The target is a putative periplasmic or secreted lipoprotein from Solitalea.

Target sequence: MRSKISNWLPSVLILLLTTAILTSCGPKDSEISSEVNKTITAYGPNVSATVEKGVVTLIGEVNDESSKTALEASVKGIKGVKSVVNNTTVKPAPAPEPTVTINPDDVLKTTIENSFTQKGITGVSFAIADGVVTLTGKVKKDDLMKVMQAVNEAKPRKVVNQLTIVK

Starting minibinder sequence: SNWNAETERQMRYVMRQQDIVEEKVDDPELREKIDDAGDAFMLAGFDEDALKEAFRNFERLLALA

The two are predicted to dock like this:
Amino acid sequence: MRSKISNWLPSVLILLLTTAILTSCGPKDSEISSEVNKTITAYGPNVSATVEKGVVTLIGEVNDESSKTALEASVKGIKGVKSVVNNTTVKPAPAPEPTVTINPDDVLKTTIENSFTQKGITGVSFAIADGVVTLTGKVKKDDLMKVMQAVNEAKPRKVVNQLTIVK
Amino acid sequence: SNWNAETERQMRYVMRQQDIVEEKVDDPELREKIDDAGDAFMLAGFDEDALKEAFRNFERLLALA
């Protein structure tokens, strides 16, 4: 049962003692704990609090530094809270997911680049979109076979040949 | 891809015929047409229909030599 009597009756007794208001007006620790527990729910399932003599101790994990700060501020704002000990930890940021996603166009690009380097092919540029390789630039007739073999070995979906033969 | 061993063989054949035409054919306009047709065949590379058409055109011009 809330101490409604203590909240209402002390107003009548203010004329007796100002210090009595200071000693008897605060909410009980159980009432403070109830309000704190409601407040911390917004900050995640892993946050817990204990209350003793108006001192709130926060433990557990919060999502980020701004949540840690906001949690403390929110708890400080609760009636009857005298101080807050914020022992919460910030959940480590998720490790960057290892990107095991391989873009087939990137594999195709790397394969062709390596083949061109190994075969000494220069003067040929290419663009790749959706497995389609577009070849541009100038190539000696004697090197044309090497270019076509290198690109074919990379297994493109289609090749658009826009090369010019230089003699 | 339609690039295969037959395409490579045809490409070598076309290059050899271009060399023979450069040496043996006296008509400069015909030499240029045959050379250009051979280059068009070699650039058709990965398109089977374009390869067939370009090879046919090359052989048509070569027969005039």

Every structure and every effect on binding described here comes from computation, not experiment.

## Candidate 1: W3F + D36N + M42L

In the starting design, our first template, W3 sits in the binder's N-terminal loop against target M145, M148 and N152. On binder helix 2, M42 rests on target K141, while D36 has no stable contact.

The combination is expected to enhance affinity and becomes the template. F3 keeps target M148 and N152, trades M145 for Q149, and adds a backbone hydrogen bond to N152. L42 touches target I165 as well as K141, and binder L43 reaches target L144, although binder D39 loses its salt bridge to target K141. The smaller ring and the branched leucine may fit this largely nonpolar surface better, but their effects cannot be separated.

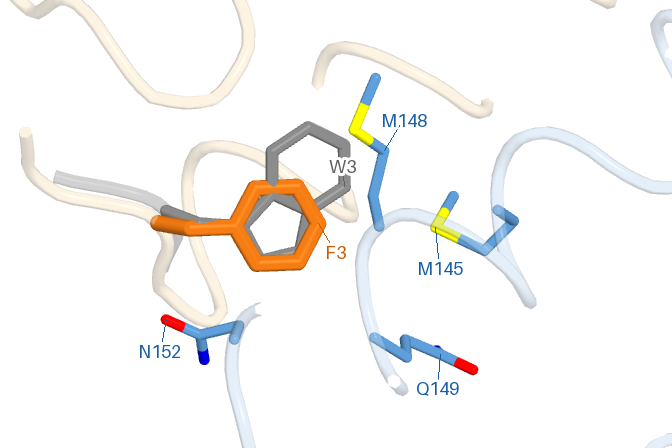
W3F beside target M145, M148, Q149 and N152, with the old side chain in gray, the new one in orange and target residues in blue. These views use one predicted model apiece and draw its polar contacts as dashes; the text follows the consensus of the predictions, so the two can differ.

## Candidate 2: R31K + E48D + A54G

R31 lies on binder helix 2, and E48 and A54 on helix 3. None is in steady contact with the target.

These mutations are predicted to be neutral, so the template stays. The new residues also remain off the interface. Two of the swaps preserve charge, and glycine's tendency to loosen a helix has no evident cost here.

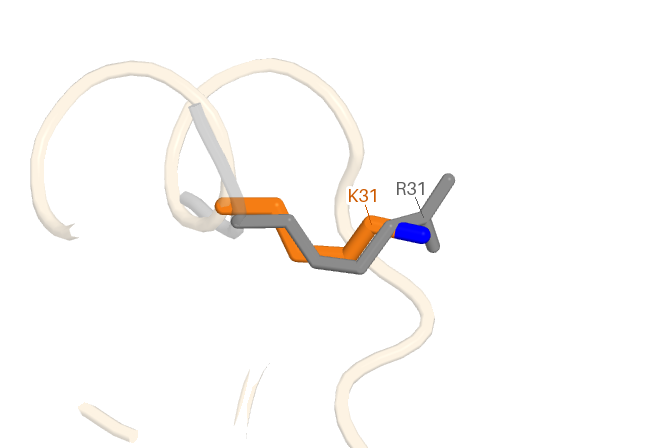
R31K, with no target residue near enough to show.

## Candidate 3: E32K + D49E + L51K

E32 on binder helix 2, along with D49 and L51 on helix 3, likewise has no regular partner on the target.

This candidate is expected to be a stronger binder, and all three mutations carry forward. None of the new side chains settles against the target, so direct contacts do not explain the gain. The two lysines make the binder less negative, which might help indirectly.

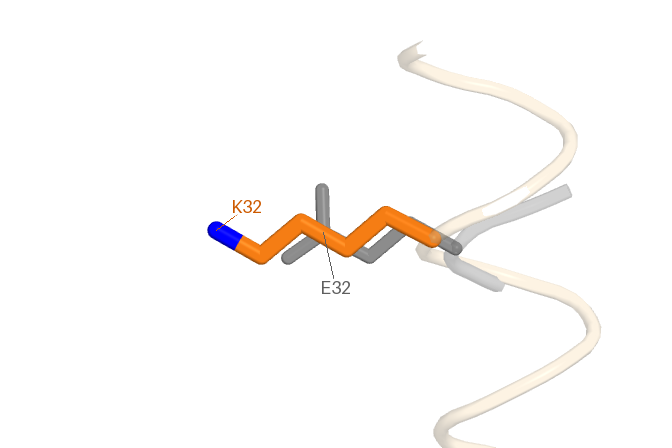
E32K, too far from the target for any of its residues to appear.

## Candidate 4: F3D + E8N + F46L

Binder F3 lies against target M148, Q149 and N152. E8, on helix 1, touches target M145 and hydrogen-bonds to Q149. F46, in the loop after helix 2, nestles among target M148, V151, N152 and V159.

The set is predicted to be strongly deleterious and is dropped. No reliable bound arrangement emerges, so there are no new contacts to inspect. A plausible cause is the loss of both aromatic rings around target M148, one of them to a charged group that is costly to bury.

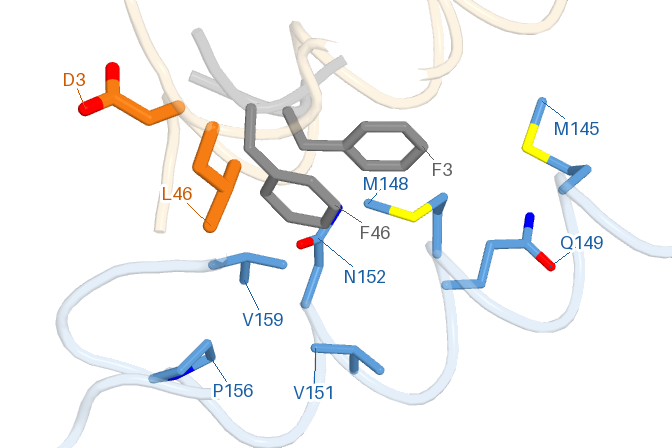
F46L and F3D with target M145, M148, Q149, V151, N152, P156 and V159.

## Candidate 5: R12Y + K32E + N36D

R12, on binder helix 1, leans on target M145. The other two mutations restore starting residues at helix 2 positions outside the interface.

Predicted affinity is essentially unchanged, and the template is kept. Y12 touches target M145 as arginine did, suggesting that either a ring or a long aliphatic stem can serve there. Target K141 switches its salt bridge from binder D19 to D35, and binder L43 leaves target L144, with no apparent net cost.

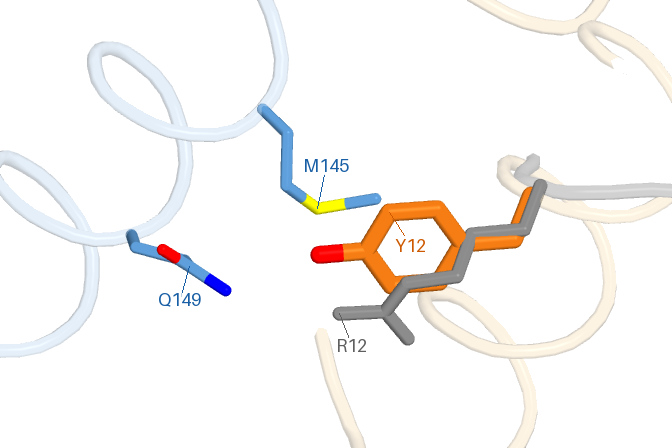
R12Y next to target M145 and Q149.

## Candidate 6: D35E + L42E + F46L

On binder helix 2, D35 forms a salt bridge with target K167, and L42 lies against target K141 and I165. Binder F46 occupies the patch around target V151.

The result is expected to be a much weaker binder and is set aside. Binder E35, E42 and D39 all form salt bridges to target K141, but L46 retains only target N152, which loses its hydrogen bonds to binder S1 and F3. Extra charge pairs apparently cannot make up for the lost nonpolar packing and hydrogen bonds.

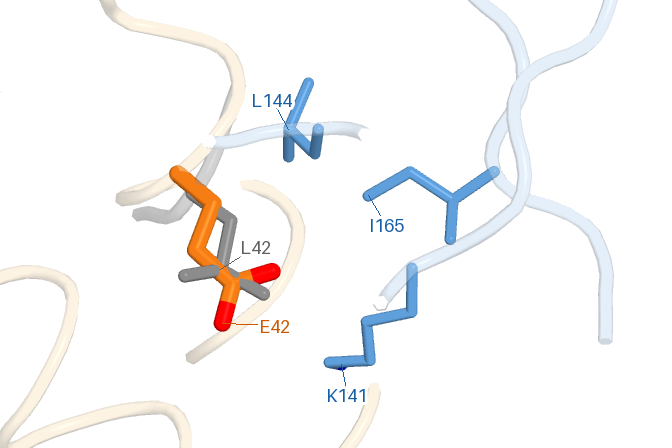
L42E among target K141, L144 and I165.

## Candidate 7: F3N + M15E + F46W

Binder F3 and F46 both touch target M148 and N152, while M15, on helix 1, rests against target K141.

Together the mutations are expected to reduce affinity sharply, and none is kept. N3 has no lasting contact, and E15 only grazes target K141 despite its opposite charge. W46 hydrogen-bonds to the backbone of target M148 and touches N152, but misses V151 and V159. Tryptophan may be too bulky to sit as phenylalanine does, though the lost ring at position 3 could matter as much.

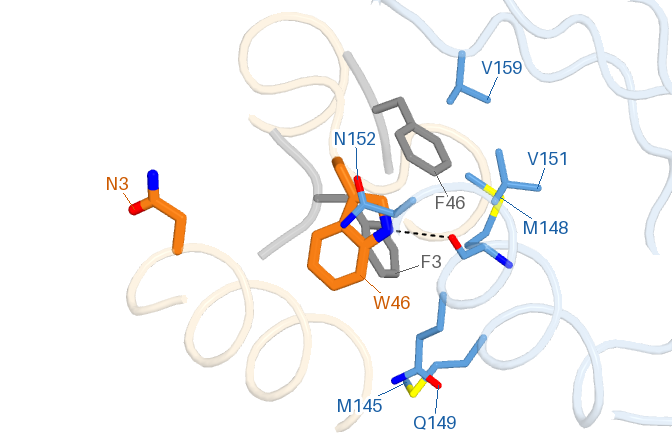
F46W and F3N near target M145, M148, Q149, V151, N152 and V159.

## Candidate 8: F3L + E8D + D39P

Binder F3 and E8 meet the target helix around Q149. D39, within binder helix 2, touches target I165 and pairs with K167.

A large drop in affinity is predicted, leaving the template as it is. The binder cannot be placed on the target with confidence. Proline may distort helix 2 because it lacks the backbone NH that a helix relies on, and the smaller residues at positions 3 and 8 may fall short of their partners.

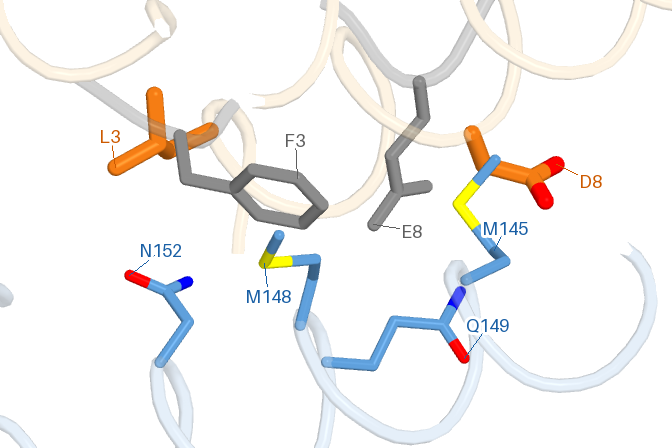
F3L and E8D, overlaid on the template's pose, with target M145, M148, Q149 and N152.

## Candidate 9: R12Y + L42M + K51R

Binder R12 contacts target M145, and L42 spans target K141 and I165. K51, on helix 3, sits outside the interface.

This candidate is expected to be a weaker binder and is not adopted. Y12 keeps target M145 and R51 stays clear, while M42 gives up target K141 and I165 for L144. Since R12Y was part of a neutral set in candidate 5, the return to methionine is the likeliest cause, although it is not tested alone.

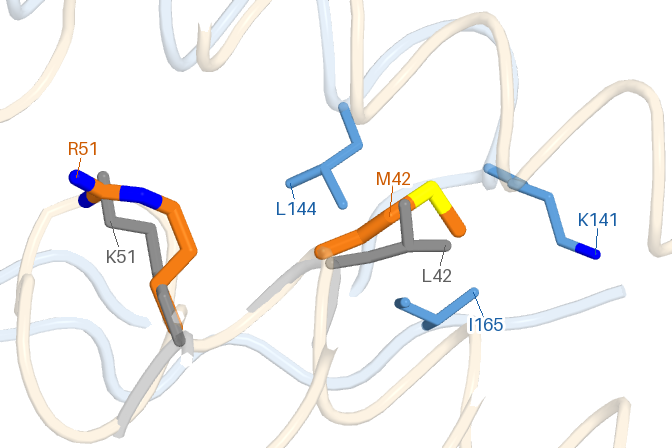
L42M and K51R, shown with target K141, L144 and I165.

## Candidate 10: S1Q + F3G + Q18D

In the binder's N-terminal loop, S1 and the backbone of F3 both hydrogen-bond to target N152. Q18, on helix 1, hydrogen-bonds to target K141.

The trio is predicted to be highly deleterious and is discarded. Neither Q1 nor G3 holds on to the target, and binder M11 loses target L144. Binder D18, D35 and D39 now pair with target K141 in place of D19. As in candidate 6, more salt bridges seem a poor exchange for an aromatic anchor, and glycine may also leave the loop too mobile.

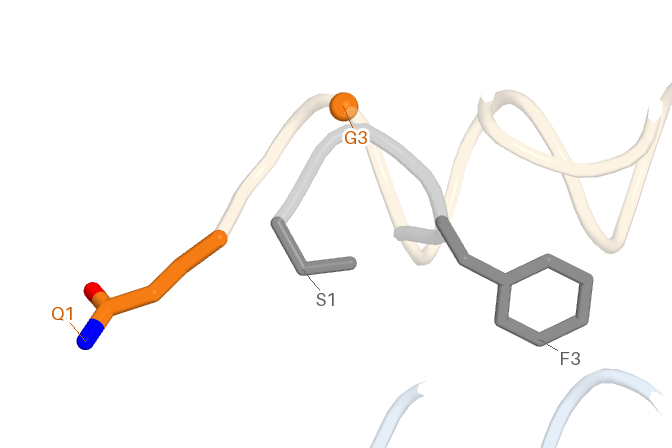
F3G and S1Q, with the template binder overlaid on the new pose and no target residue close enough to draw.

## Candidate 11: E8Q + Q18V + L42K

Binder E8 hydrogen-bonds to target Q149. Binder Q18 and L42 both engage target K141, the first through a hydrogen bond and the second through packing.

These changes are expected to reduce affinity greatly, so the template holds. The modelled complex is too uncertain to read contacts from. K42 would put a positive charge beside target K141, while V18 could no longer accept that lysine's hydrogen bond, and either might contribute.

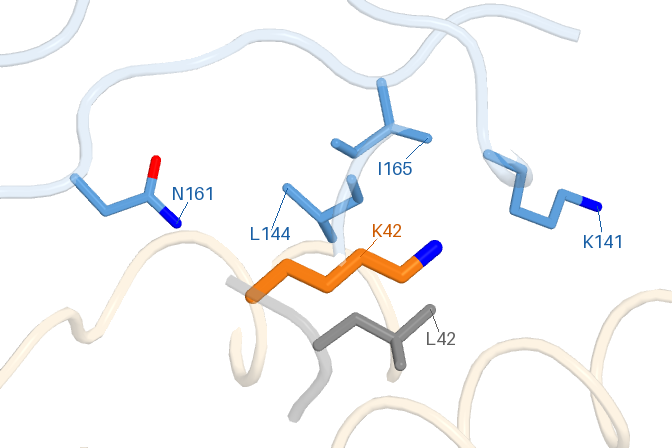
L42K alongside target K141, L144, N161 and I165.

## Candidate 12: M11F + E23K + D35E

On binder helix 1, M11 lies across target L144 and M145, while E23 has no steady partner. Binder D35 pairs with target K167.

Much weaker binding is predicted, and the mutations are left behind. F11 adds contact with target M148, but E35 only brushes target K141 and K167. Binder D39 shifts its salt bridge from target K167 to K141, and binder L43 loses target L144. The rigid ring may nudge helix 2 out of position, though D35E could share responsibility.

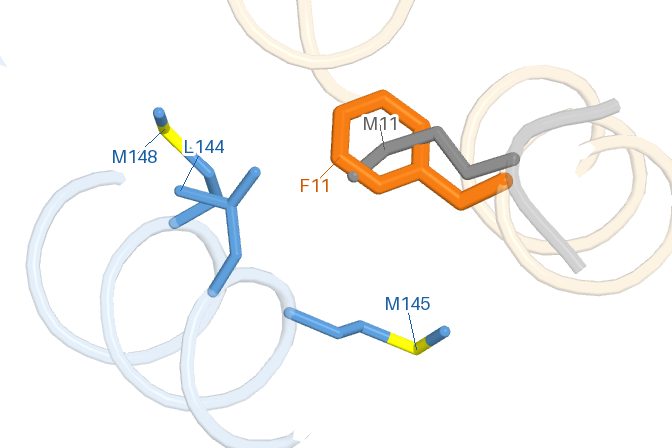
M11F against target L144, M145 and M148.

## Candidate 13: E8Y + M11L + F46L

All three binder residues touch the same target helix: E8 at M145 and Q149, M11 at L144 and M145, and F46 at M148, V151 and N152.

The combination is predicted to be severely deleterious and goes no further. Y8 keeps its packing but lacks the hydrogen bond to target Q149. L11 holds only target M145, and L46 only target V159. Leucine is hydrophobic, but it seems to lack the reach of methionine and the breadth of phenylalanine.

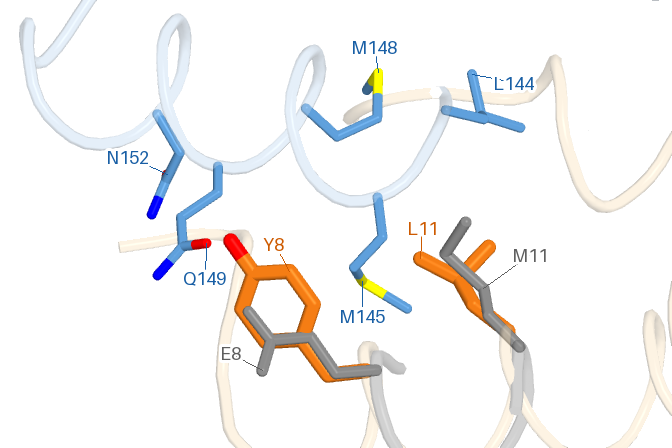
E8Y and M11L facing target L144, M145, M148, Q149 and N152.

## Candidate 14: F3E + D35A + L43D

L43, on binder helix 2, touches target L144, L163 and I165 and makes a backbone hydrogen bond to N161. Binder F3 covers target M148, and D35 pairs with target K167.

This candidate is expected to be a far weaker binder, and the template is retained. No dependable binding mode is found. Acids at positions 3 and 43 would have to shed water to sit against nonpolar side chains, a likely penalty on top of removing the D35 salt bridge.

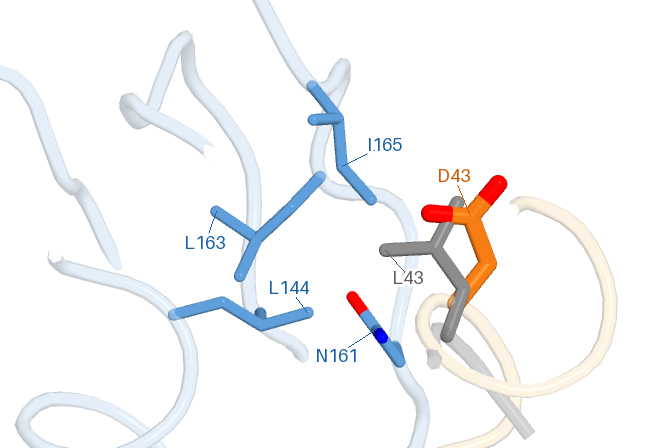
L43D with target L144, N161, L163 and I165.

## Candidate 15: F3Y + K33R + D39N

Binder F3 sits on target M148, Q149 and N152. On helix 2, D39 touches target I165 and pairs with K167, while K33 makes no regular contact.

The mutations are predicted to be beneficial and form the new template. Y3 preserves the contacts of phenylalanine, R33 stays off the interface, and N39 keeps target I165 without the salt bridge. Binder D35 moves from target K167 to K141, replacing binder D19 there, and L43 loses target L144. These contacts do not clearly explain the gain, but they suggest that pairing with target K167 is dispensable.

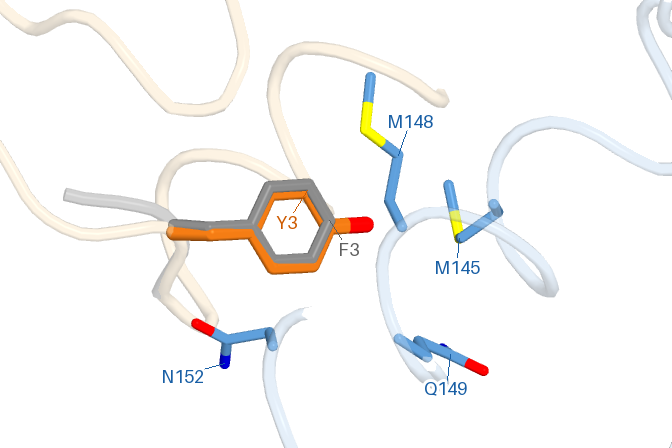
F3Y beside target M145, M148, Q149 and N152.

## Candidate 16: Y3L + D35N + L43F

Binder Y3 covers target M148, Q149 and N152, and D35 pairs with target K141. Binder L43 rests on target L163 and I165, with a backbone hydrogen bond to N161.

The set is expected to reduce affinity substantially and is not carried forward. The binder's position on the target becomes uncertain. Phenylalanine may crowd the space that L43 fills, while the other mutations remove an aromatic ring and a charge pair.

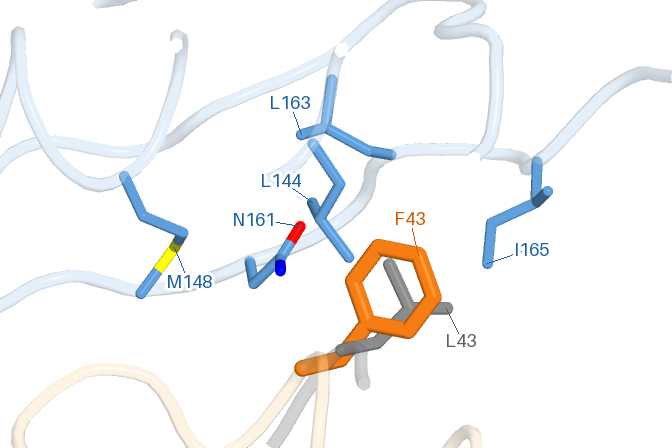
L43F among target L144, M148, N161, L163 and I165.

## The resulting design

Candidate 15 is the best overall and is expected to be a much stronger binder than the starting design. Relative to that start, it carries W3Y + E32K + K33R + D36N + D39N + M42L + D49E + L51K.

Final sequence: SNYNAETERQMRYVMRQQDIVEEKVDDPELRKRIDNAGNAFLLAGFDEEAKKEAFRNFERLLALA

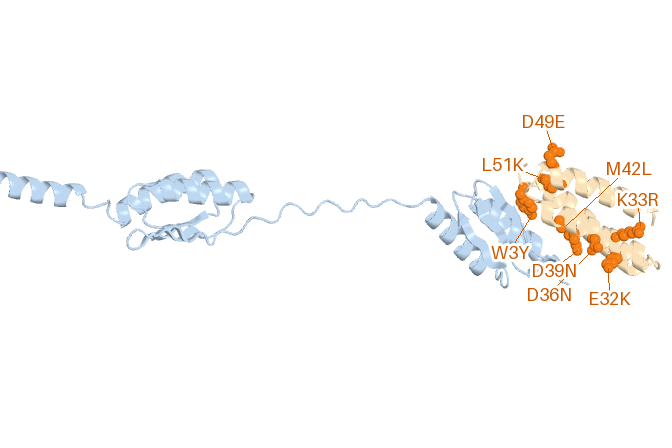
The final complex, with the target in pale blue, the binder in pale orange and side chains that differ from the start as orange spheres.

## What this target wants

Because mutations always come in groups, the preferences at single positions are inferences. The predictions favor two aromatic anchors around target M148 and N152: tyrosine or phenylalanine at binder position 3, and phenylalanine at 46, which also reaches target V151 and V159. They favor leucines at 42 and 43 to cover target L144, L163 and I165, and a flexible methionine at 11 against target L144 and M145.

Around that nonpolar core, the favored design has E8 hydrogen-bonding to target Q149, with M15, Q18 and D35 surrounding target K141. Binder position 12 appears to accept arginine or tyrosine, and position 39 does not need a charge.

The predictions argue against non-aromatic residues at 3 and 46, tryptophan at 46, charges at 42 or 43, rings at 11 or 43, and proline within helix 2. Above all, they disfavor giving up aromatic and hydrophobic packing for more salt bridges to target K141.